# A nanobody against a clostridial DUF327 protein

The target is a DUF327 domain-containing protein from Clostridia, or possibly one domain of it.

Target sequence: MRVSLSPEFGLPKDLLIHKEQSGQKFSEQLNVAEKTHLKYQMDLEFNAINEIGQRLCKKMLLKDLKEYRQRIAEFLKICISQGFSFKENYFQTRYGRSKVLSMIKIVNQKLIDLAQELLLENRDSLKVMALVDEISGLLLDIYA

Starting nanobody, numbered sequentially rather than by an antibody scheme: EVQLVESGGGLVQAGGSLRLSCVASGINVILTFIAWYRQPPGNERDWVATILDSSTRYADSVKGRFTVSRDNAKNTLYLQMNSLEPEDTATYYCWDLDDDIWGQGTLVTVSS

Structure prediction before any mutation:
């Protein structure tokens, strides 16, 4: 995903200039800044995914499903590669990873159900909306 | 160019088993939204099963009897069909939903 995230994902150079101060305090400030940038980038991508989801609810076009799935797949790759749900703290990282992987499986199951509904001649917009909302909630629970 | 080639169809007696293959080229089967459909003689195509990554869904009519799996090294999907019934007689297709590409199909005939 190009958003691995955008180039501004890294730390600002001005924060690095203060390394000669208290090492412990400076290290904590860098960690906070890094987390803030990551969270901001993930929030942007989450919002982009939700915009496609709303377009699916309105237009119910299969072409939008491909884009939706691909963005979700890349979003989830980043969640896995960073090793964490942002809700799961450092103390339960391995347990939290197992829970996140289970939730990803549920997201994929919902994506299959969404595809099935979009293929019906009499596709139900309420079912599409419910599935999109469920996926959005699962993604939020995974990364936030 | 995406291509899907089904094979493994044939004549089998009721209660028997058969394994179908869908060999893909031009895509990676792990990363692609792929489904099995079947078309009974004189009827429309019916959904059988769908796989995305490690997640699967099955039509109620085949649950517990059919299983989708894949061999990533061979870029191949499989449909294992057990406890076959005459109503399972159809031409079976794999479908790449992402690219809207169908295979040519493989005929399965289940005799009573």
């Amino acid at each position: 995903m190009r958003v691995s995230l955008s180039p501004e994902f890294g730390l600002p150079k001005d924060l690095l200039i203060h390394k000669e101060q208290s090492g412990q305090k400076f290290s904590e400030q860098l960690n906070v800044a890094e987390k803030t940038h990551l969270k901001y980038q993930m929030d942007l991508e989450f919002n982009a995914i939700n915009e496609i989801g709303q377009r699916l609810c309105k237009k119910m076009l299969l072409k939008d499903l491909k884009e939706y799935r691909q963005r979700i797949a890349e979003f989830l790759k980043i969640c896995i590669s960073q090793g964490f749900s942002f809700k799961e703290n450092y103390f339960q990282t391995r347990y939290g990873r197992s829970k996140v992987l289970s939730m990803i499986k549920i997201v994929n199951q919902k994506l299959i159900d969404l595809a099935q509904e979009l293929l019906l001649e009499n596709r139900d917009s309420l079912k599409v909306m419910a599935l999109v909302d469920e996926i959005s909630g699962l993604l939020l629970d995974i990364y936030a | 160019e995406v291509q899907l080639v089904e094979s493994g169809g044939g004549l089998v007696q009721a209660g028997g088993s058969l394994r179908l293959s869908c060999v893909a080229s031009g895509i990676n089967v792990i990363l692609t939204f792929i489904a099995w459909y079947r078309q009974p003689p004189g009827n429309e195509r019916d959904w059988v099963a769908t796989i995305l990554d490690s997640s699967t869904r099955y039509a109620d009519s085949v649950k517990g009897r059919f299983t989708v799996s894949r061999d990533n090294a061979k870029n191949t999907l499989y449909l294992q069909m057990n406890s076959l019934e005459p109503e399972d007689t159809a031409t079976y297709y794999c479908w790449d939903l992402d690219d809207d590409i169908w295979g040519q199909g493989t005929l399965v005939t289940v005799s009573s």

All structures and binding effects described here are computed, and none has been measured.

## CDR1 and the edge of CDR2

Step 1 changes the binder's Leu31 to Asp, and the calculation strongly disfavors it. In the starting design, this CDR1 residue hydrogen-bonds to the target's Arg69 through the backbone. Aspartate could in principle keep that bond, yet the variant has no reliable binding pose, and the contacts do not explain why. The starting design remains the incumbent, the best design so far and the basis for the next step.

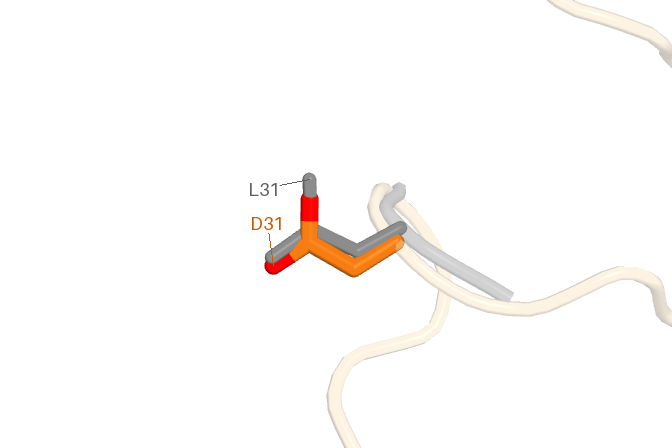
Leu31 to Asp laid onto the earlier pose, with the old side chain gray and the new one orange; target residues, blue in close-ups, are too distant to be drawn here. Each close-up shows one of several predicted models, with close polar atoms joined by dashes; the description keeps to bonds found in a majority of the models.

In step 2, the binder's Ile30 goes to Ala and Arg57 to Lys. Predicted affinity is higher, and the pair becomes part of the incumbent. Position 30, in CDR1, has no stable contact with the target before or after. In CDR2, Lys57 keeps the arginine's salt bridge to the target's Asp113 and its packing against Ile112, but no longer rests on Gln109. Lysine thus preserves the charge pairing with a slimmer side chain. No new contact accounts for the gain, and either substitution could be responsible.

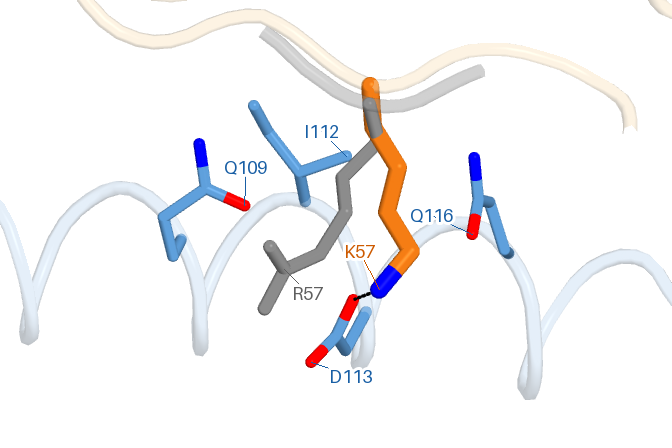
Arg57 to Lys, with the target's Gln109, Ile112, Asp113 and Gln116.

Step 3 combines Asp53 to Ser with Ser55 to Thr in the binder's CDR2, and is predicted to destabilize the complex greatly. In the incumbent, Asp53 hydrogen-bonds to the target's Asn108, while Ser55 bonds to the backbone of Lys105 and lies against Asn108 and Gln109. The variant cannot be placed with confidence and is dropped. Removing a carboxylate or adding a methyl group could each disturb these polar contacts, and this step cannot tell them apart.

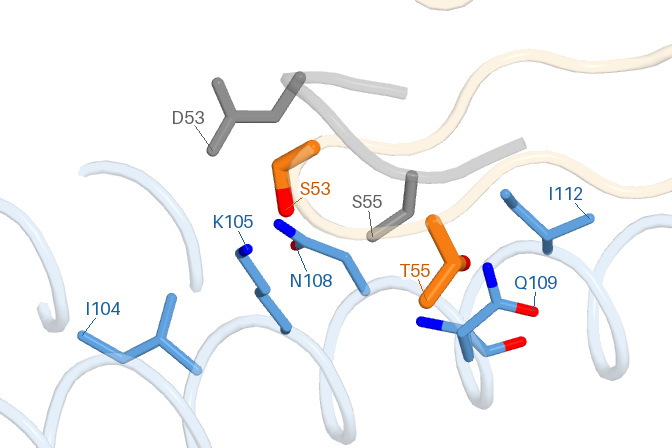
Ser55 to Thr and Asp53 to Ser laid onto the earlier pose, with the target's Ile104, Lys105, Asn108, Gln109 and Ile112.

## Contacts along the target's helices

Step 4 takes the binder's Thr56 to Ile and Asp99 to Asn, with essentially no change in predicted affinity. Thr56, in CDR2, makes a backbone hydrogen bond to the target's Gln109, whereas Ile56 only grazes Gln109 and Ile112. In CDR3, the salt bridge from Asp99 to the target's Lys66 becomes a hydrogen bond from the neutral amide. Either both changes are tolerated or their effects cancel. Neither is carried forward from this step.

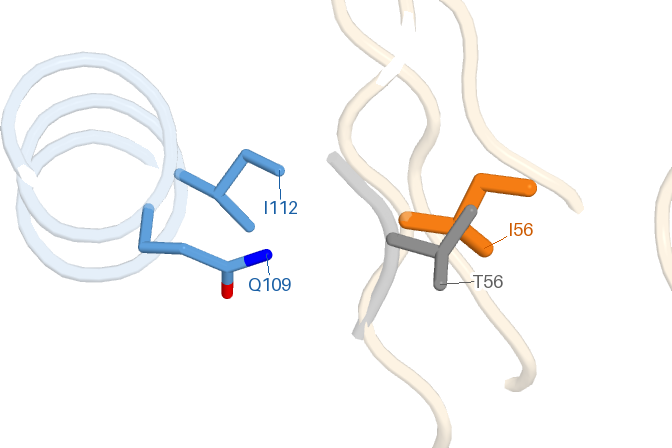
Thr56 to Ile, with the target's Gln109 and Ile112.

Step 5 pairs the binder's Phe33 to Met with Thr50 to Arg. The predicted effect is strongly negative, and the incumbent stands. Phe33, in CDR1, sits against the target's Arg69, Leu111, Ile112 and Ala115, and Thr50, in CDR2, also touches Ile112. The variant yields no dependable pose. Methionine keeps a nonpolar character, whereas arginine puts a long, charged side chain where a small one met a hydrophobic surface. That makes Arg50 the likelier cause, though it is not tested alone.

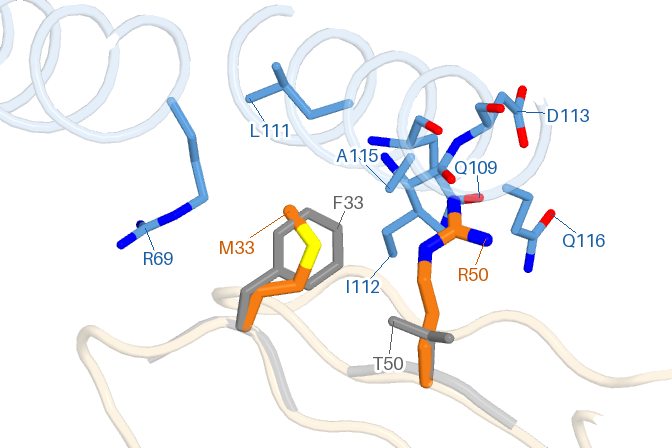
Phe33 to Met and Thr50 to Arg laid onto the earlier pose, with the target's Arg69, Gln109, Leu111, Ile112, Asp113, Ala115 and Gln116.

Step 6, the binder's Ser55 to Glu with Asp98 to Tyr, is computed to be highly unfavorable and is discarded. Asp98, in CDR3, forms a salt bridge with the target's Arg69, and both packs against Lys66 and makes a backbone hydrogen bond to it. Tyrosine cannot supply that negative charge, and glutamate is much longer than the serine tucked against the target's Asn108 and Gln109. Either could explain why no convincing pose emerges.

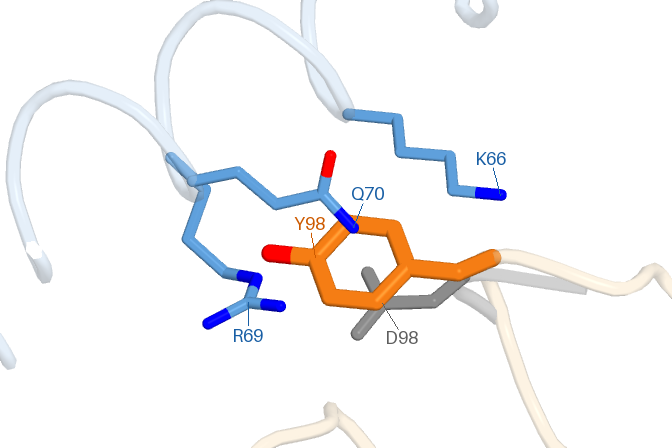
Asp98 to Tyr laid onto the earlier pose, with the target's Lys66, Arg69 and Gln70.

## CDR2 and the surface around the target's Asn108

Step 7 changes only the binder's Thr56 to Glu. Predicted affinity is far lower, so the incumbent is kept. The threonine's backbone bond to the target's Gln109 gives way to an uncertain pose. Losing that bond is probably not the whole reason, since the Ile56 variant in step 4 loses it without a net cost. The added negative charge may suit this part of the loop poorly.

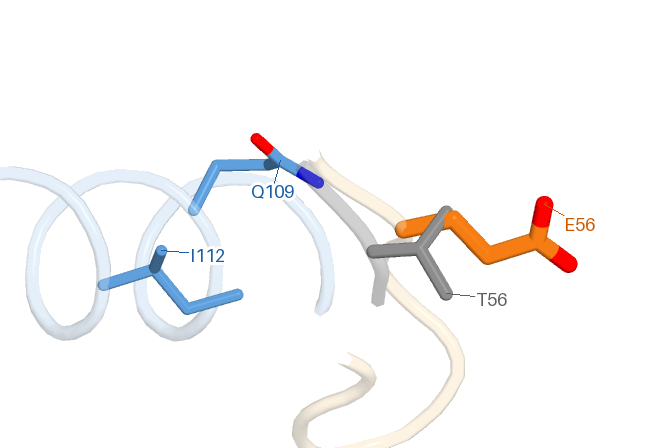
Thr56 to Glu laid onto the earlier pose, with the target's Gln109 and Ile112.

Step 8 tries the binder's Leu52 to Arg, which is heavily disfavored by the calculation and is not retained. Leu52 nestles among the target's Arg69, Asn108, Leu111 and Ile112, and with arginine there the binder finds no well-defined position. A plausible reading is that this site needs leucine's compact, nonpolar shape. Arginine is longer, is costly to strip of water, and would bring its positive charge near the target's Arg69.

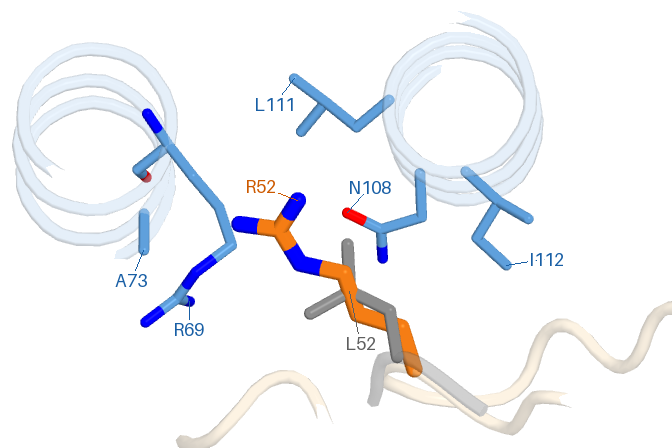
Leu52 to Arg laid onto the earlier pose, with the target's Arg69, Ala73, Asn108, Leu111 and Ile112.

Step 9 makes the binder's Asp53 to Ser substitution by itself. It is predicted to destabilize the complex severely, and Asp53 stays. The aspartate hydrogen-bonds to the target's Asn108, while the serine variant has no trustworthy pose. Serine may be too short to make that bond, or the carboxylate may help shape the loop. This substitution is enough to account for step 3, which therefore says little about Thr55.

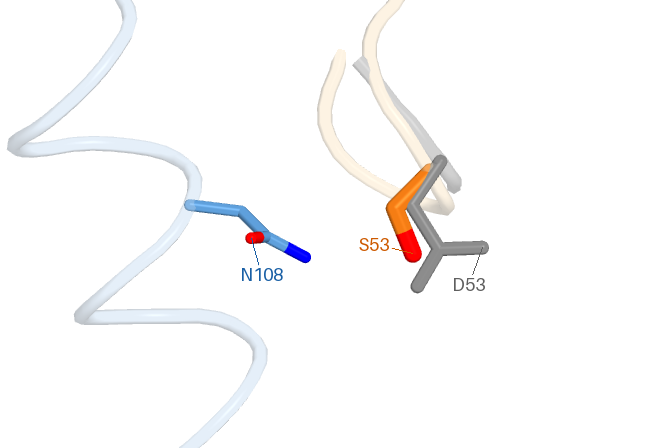
Asp53 to Ser laid onto the earlier pose, with the target's Asn108.

Step 10 brings together the binder's Leu31 to Asp, Ser55 to Thr and Thr56 to Ile. The calculation favors the combination, and all three enter the incumbent. Asp31 keeps the backbone bond to the target's Arg69. Thr55 hydrogen-bonds to Asn108 in place of the serine's bond to the Lys105 backbone, and still packs against Asn108 and Gln109. Ile56 has no persistent target contact. Elsewhere, the binder's Phe33 loses touch with Leu111, and its Asp98 loses the backbone bond to Lys66.

These contacts do not clearly explain the gain, and no single substitution can take the credit. Asp31 is strongly disfavored in step 1 but accepted here, which suggests that its effect depends on the surrounding sequence.

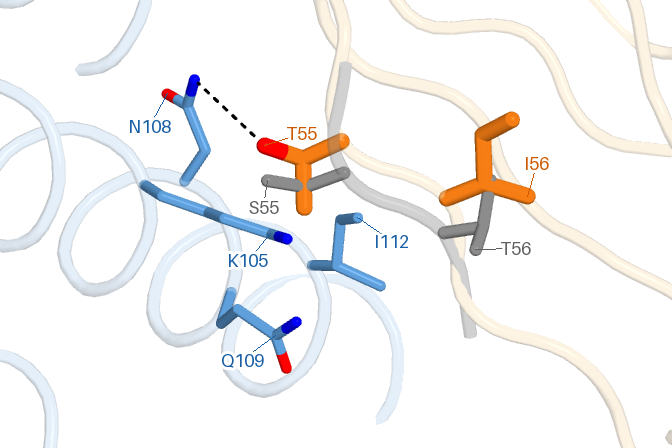
Ser55 to Thr and Thr56 to Ile, with the target's Lys105, Asn108, Gln109 and Ile112.

## The nonpolar patch and CDR3

Step 11 changes the binder's Phe33 to Val and Leu52 to Glu. The result is computed to be very unfavorable and is set aside. Both original residues lie against the target's Arg69 and Ile112, with Phe33 also reaching Ala115 and Leu52 reaching Asn108 and Leu111. No credible pose remains. Valine may be too short to fill the ring's space, and glutamate, although opposite in charge to Arg69, would put a carboxylate against nonpolar side chains.

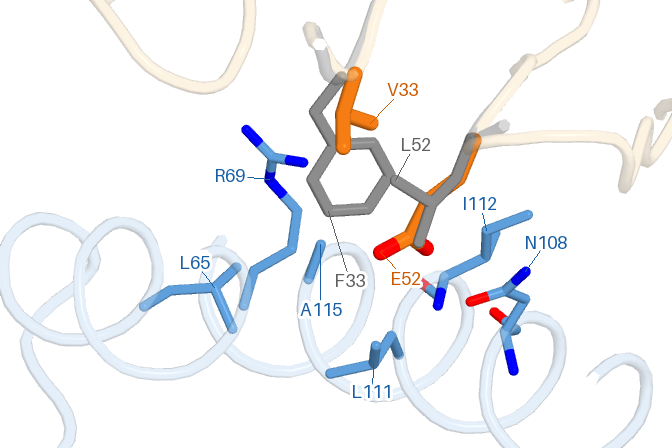
Leu52 to Glu and Phe33 to Val laid onto the earlier pose, with the target's Leu65, Arg69, Asn108, Leu111, Ile112 and Ala115.

With step 12, the binder's Trp95 to Tyr, predicted affinity is higher, and the variant becomes the incumbent. This CDR3 position packs against the target's Leu119 both before and after. The gain belongs to this substitution alone, although the unchanged contact does not reveal its source. Perhaps the smaller ring fits more easily while still offering leucine a flat, largely nonpolar face.

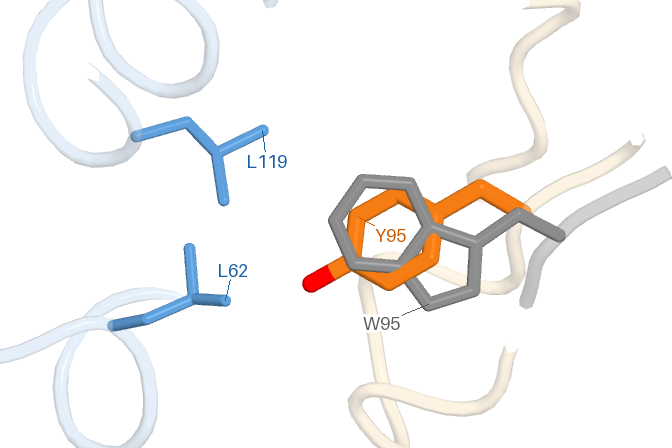
Trp95 to Tyr, with the target's Leu62 and Leu119.

Step 13 takes the binder's Phe33 to Met and Leu97 to Val. The predicted effect is positive, and both are carried forward. In the incumbent, Phe33 contacts the target's Leu65, Arg69, Ile112 and Ala115, and Met33 trades Leu65 for Leu111 while keeping the rest. In CDR3, Leu97 packs against Ala115, whereas Val97 only brushes Leu62 and Ala115. The binder's Thr55 also loses its hydrogen bond to Asn108.

Flexible methionine may follow this surface better than a rigid ring, but its contribution cannot be separated from valine's. Its acceptance here adds to the suspicion that Arg50 is the problem in step 5.

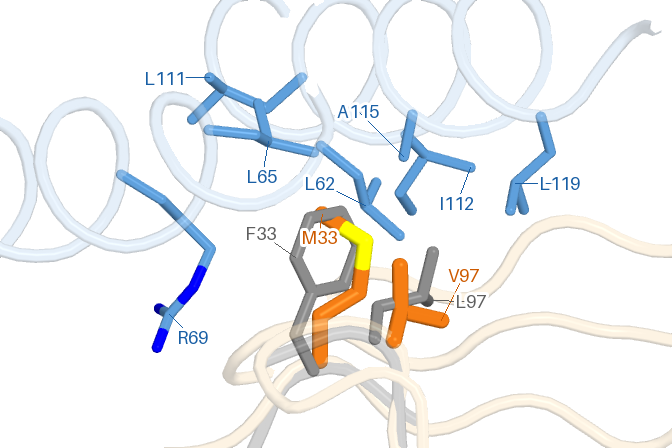
Phe33 to Met and Leu97 to Val, with the target's Leu62, Leu65, Arg69, Leu111, Ile112, Ala115 and Leu119.

Step 14 combines the binder's Leu52 to Ile with Asp98 to Ser. Predicted affinity is much lower, and the incumbent is unchanged. Isoleucine is as nonpolar as leucine but branches nearer the backbone, which may spoil the fit among the target's Arg69, Asn108, Leu111 and Ile112. Serine gives up the charge with which Asp98, lying against Lys66, pairs with Arg69. The pose becomes unreliable, and either substitution could be the reason.

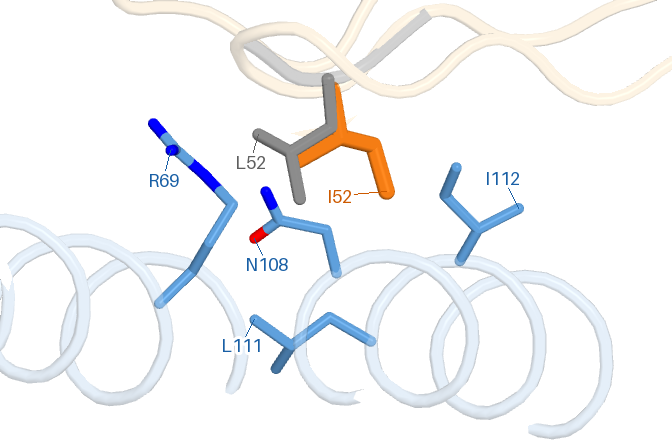
Leu52 to Ile laid onto the earlier pose, with the target's Arg69, Asn108, Leu111 and Ile112.

Step 15 introduces Leu52 to Lys, Tyr95 to Ser and Val97 to Ile in the binder. The calculation strongly disfavors the set, and none is kept. With no settled pose to inspect, the explanation is inferred from the old contacts. Lysine places a charge in the leucine's site beside the target's Arg69, and serine removes the ring that meets Leu119. Isoleucine modestly enlarges a residue that only skims the target, so it seems the least likely cause.

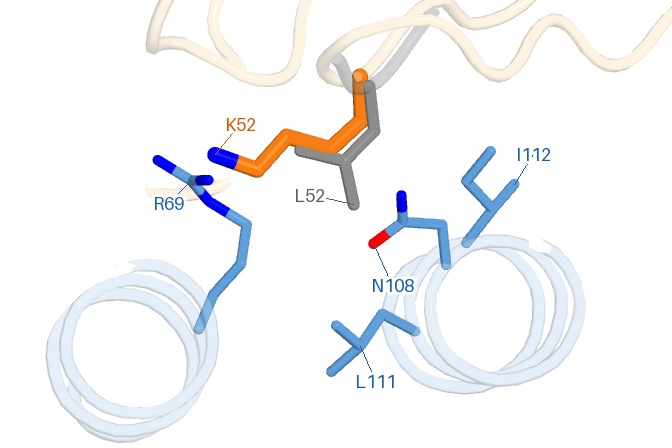
Leu52 to Lys laid onto the earlier pose, with the target's Arg69, Asn108, Leu111 and Ile112.

Step 16, the binder's Met33 to Arg, is predicted to destabilize the complex sharply and is not adopted. Met33 rests on the target's Arg69, Leu111, Ile112 and Ala115, while the arginine variant cannot be positioned reliably. As at position 52, the likely difficulty is a positive charge pressed against a nonpolar patch that already borders an arginine.

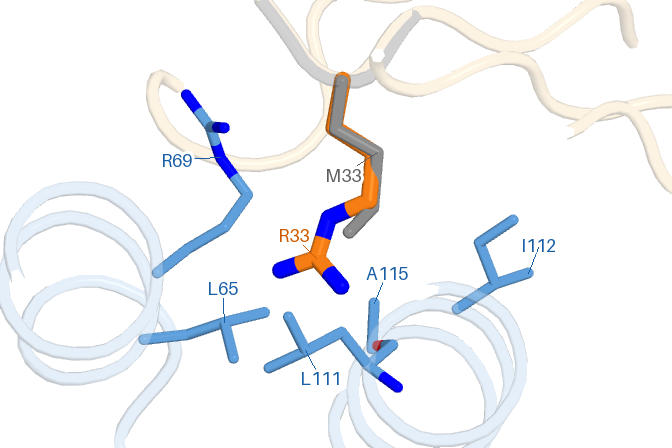
Met33 to Arg laid onto the earlier pose, with the target's Leu65, Arg69, Leu111, Ile112 and Ala115.

## The whole interface

The best design is the incumbent from step 13. It carries Ile30 to Ala, Leu31 to Asp, Phe33 to Met, Ser55 to Thr, Thr56 to Ile, Arg57 to Lys, Trp95 to Tyr and Leu97 to Val. Its interface is modelled with confidence, and the calculation favors it over the starting design by a large margin.

Final nanobody sequence: EVQLVESGGGLVQAGGSLRLSCVASGINVADTMIAWYRQPPGNERDWVATILDSTIKYADSVKGRFTVSRDNAKNTLYLQMNSLEPEDTATYYCYDVDDDIWGQGTLVTVSS

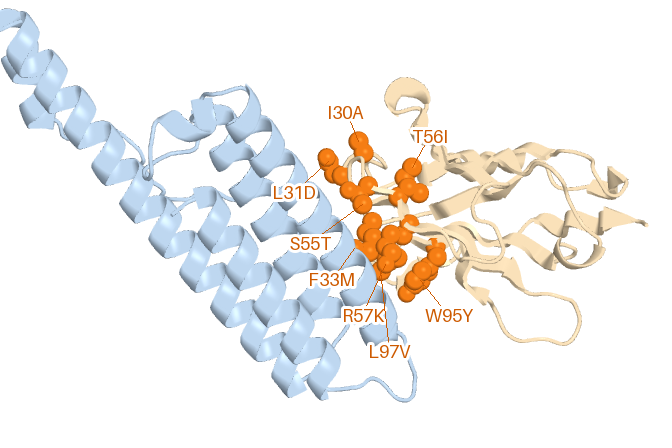
The whole final complex, with the target pale blue, the binder pale orange and the side chains that differ from the start as orange spheres.

The predictions favor nonpolar cover for the target's Leu111, Ile112 and Ala115, supplied by the binder's Met33 and Leu52, with Thr50 alongside. Phenylalanine also serves at position 33, but every variant lacking Leu52 is strongly disfavored, though only arginine is tried there alone. At binder position 95, tyrosine is preferred to tryptophan against the target's Leu119. The binder's framework Trp47 meets Gln116 and its Asp100 meets Leu62, but neither is varied.

Around this patch, the favored designs match the target's charges. The binder's Asp98 pairs with Arg69, Asp99 with Lys66, and Lys57 with Asp113. Of the two aspartates, Asp99 looks more replaceable, though both are changed only in combinations. The predictions also favor keeping the binder's Asp53 and a small hydroxyl-bearing residue at position 55, near the target's Asn108.

The clearest substitutions to avoid in the binder, each strongly disfavored alone, are arginine at 33 or 52, serine at 53 and glutamate at 56. Arginine at 50, other charges at 52 and loss of the charge at 98 are suspect on weaker evidence, and aspartate at 31 is favored only together with Thr55 and Ile56.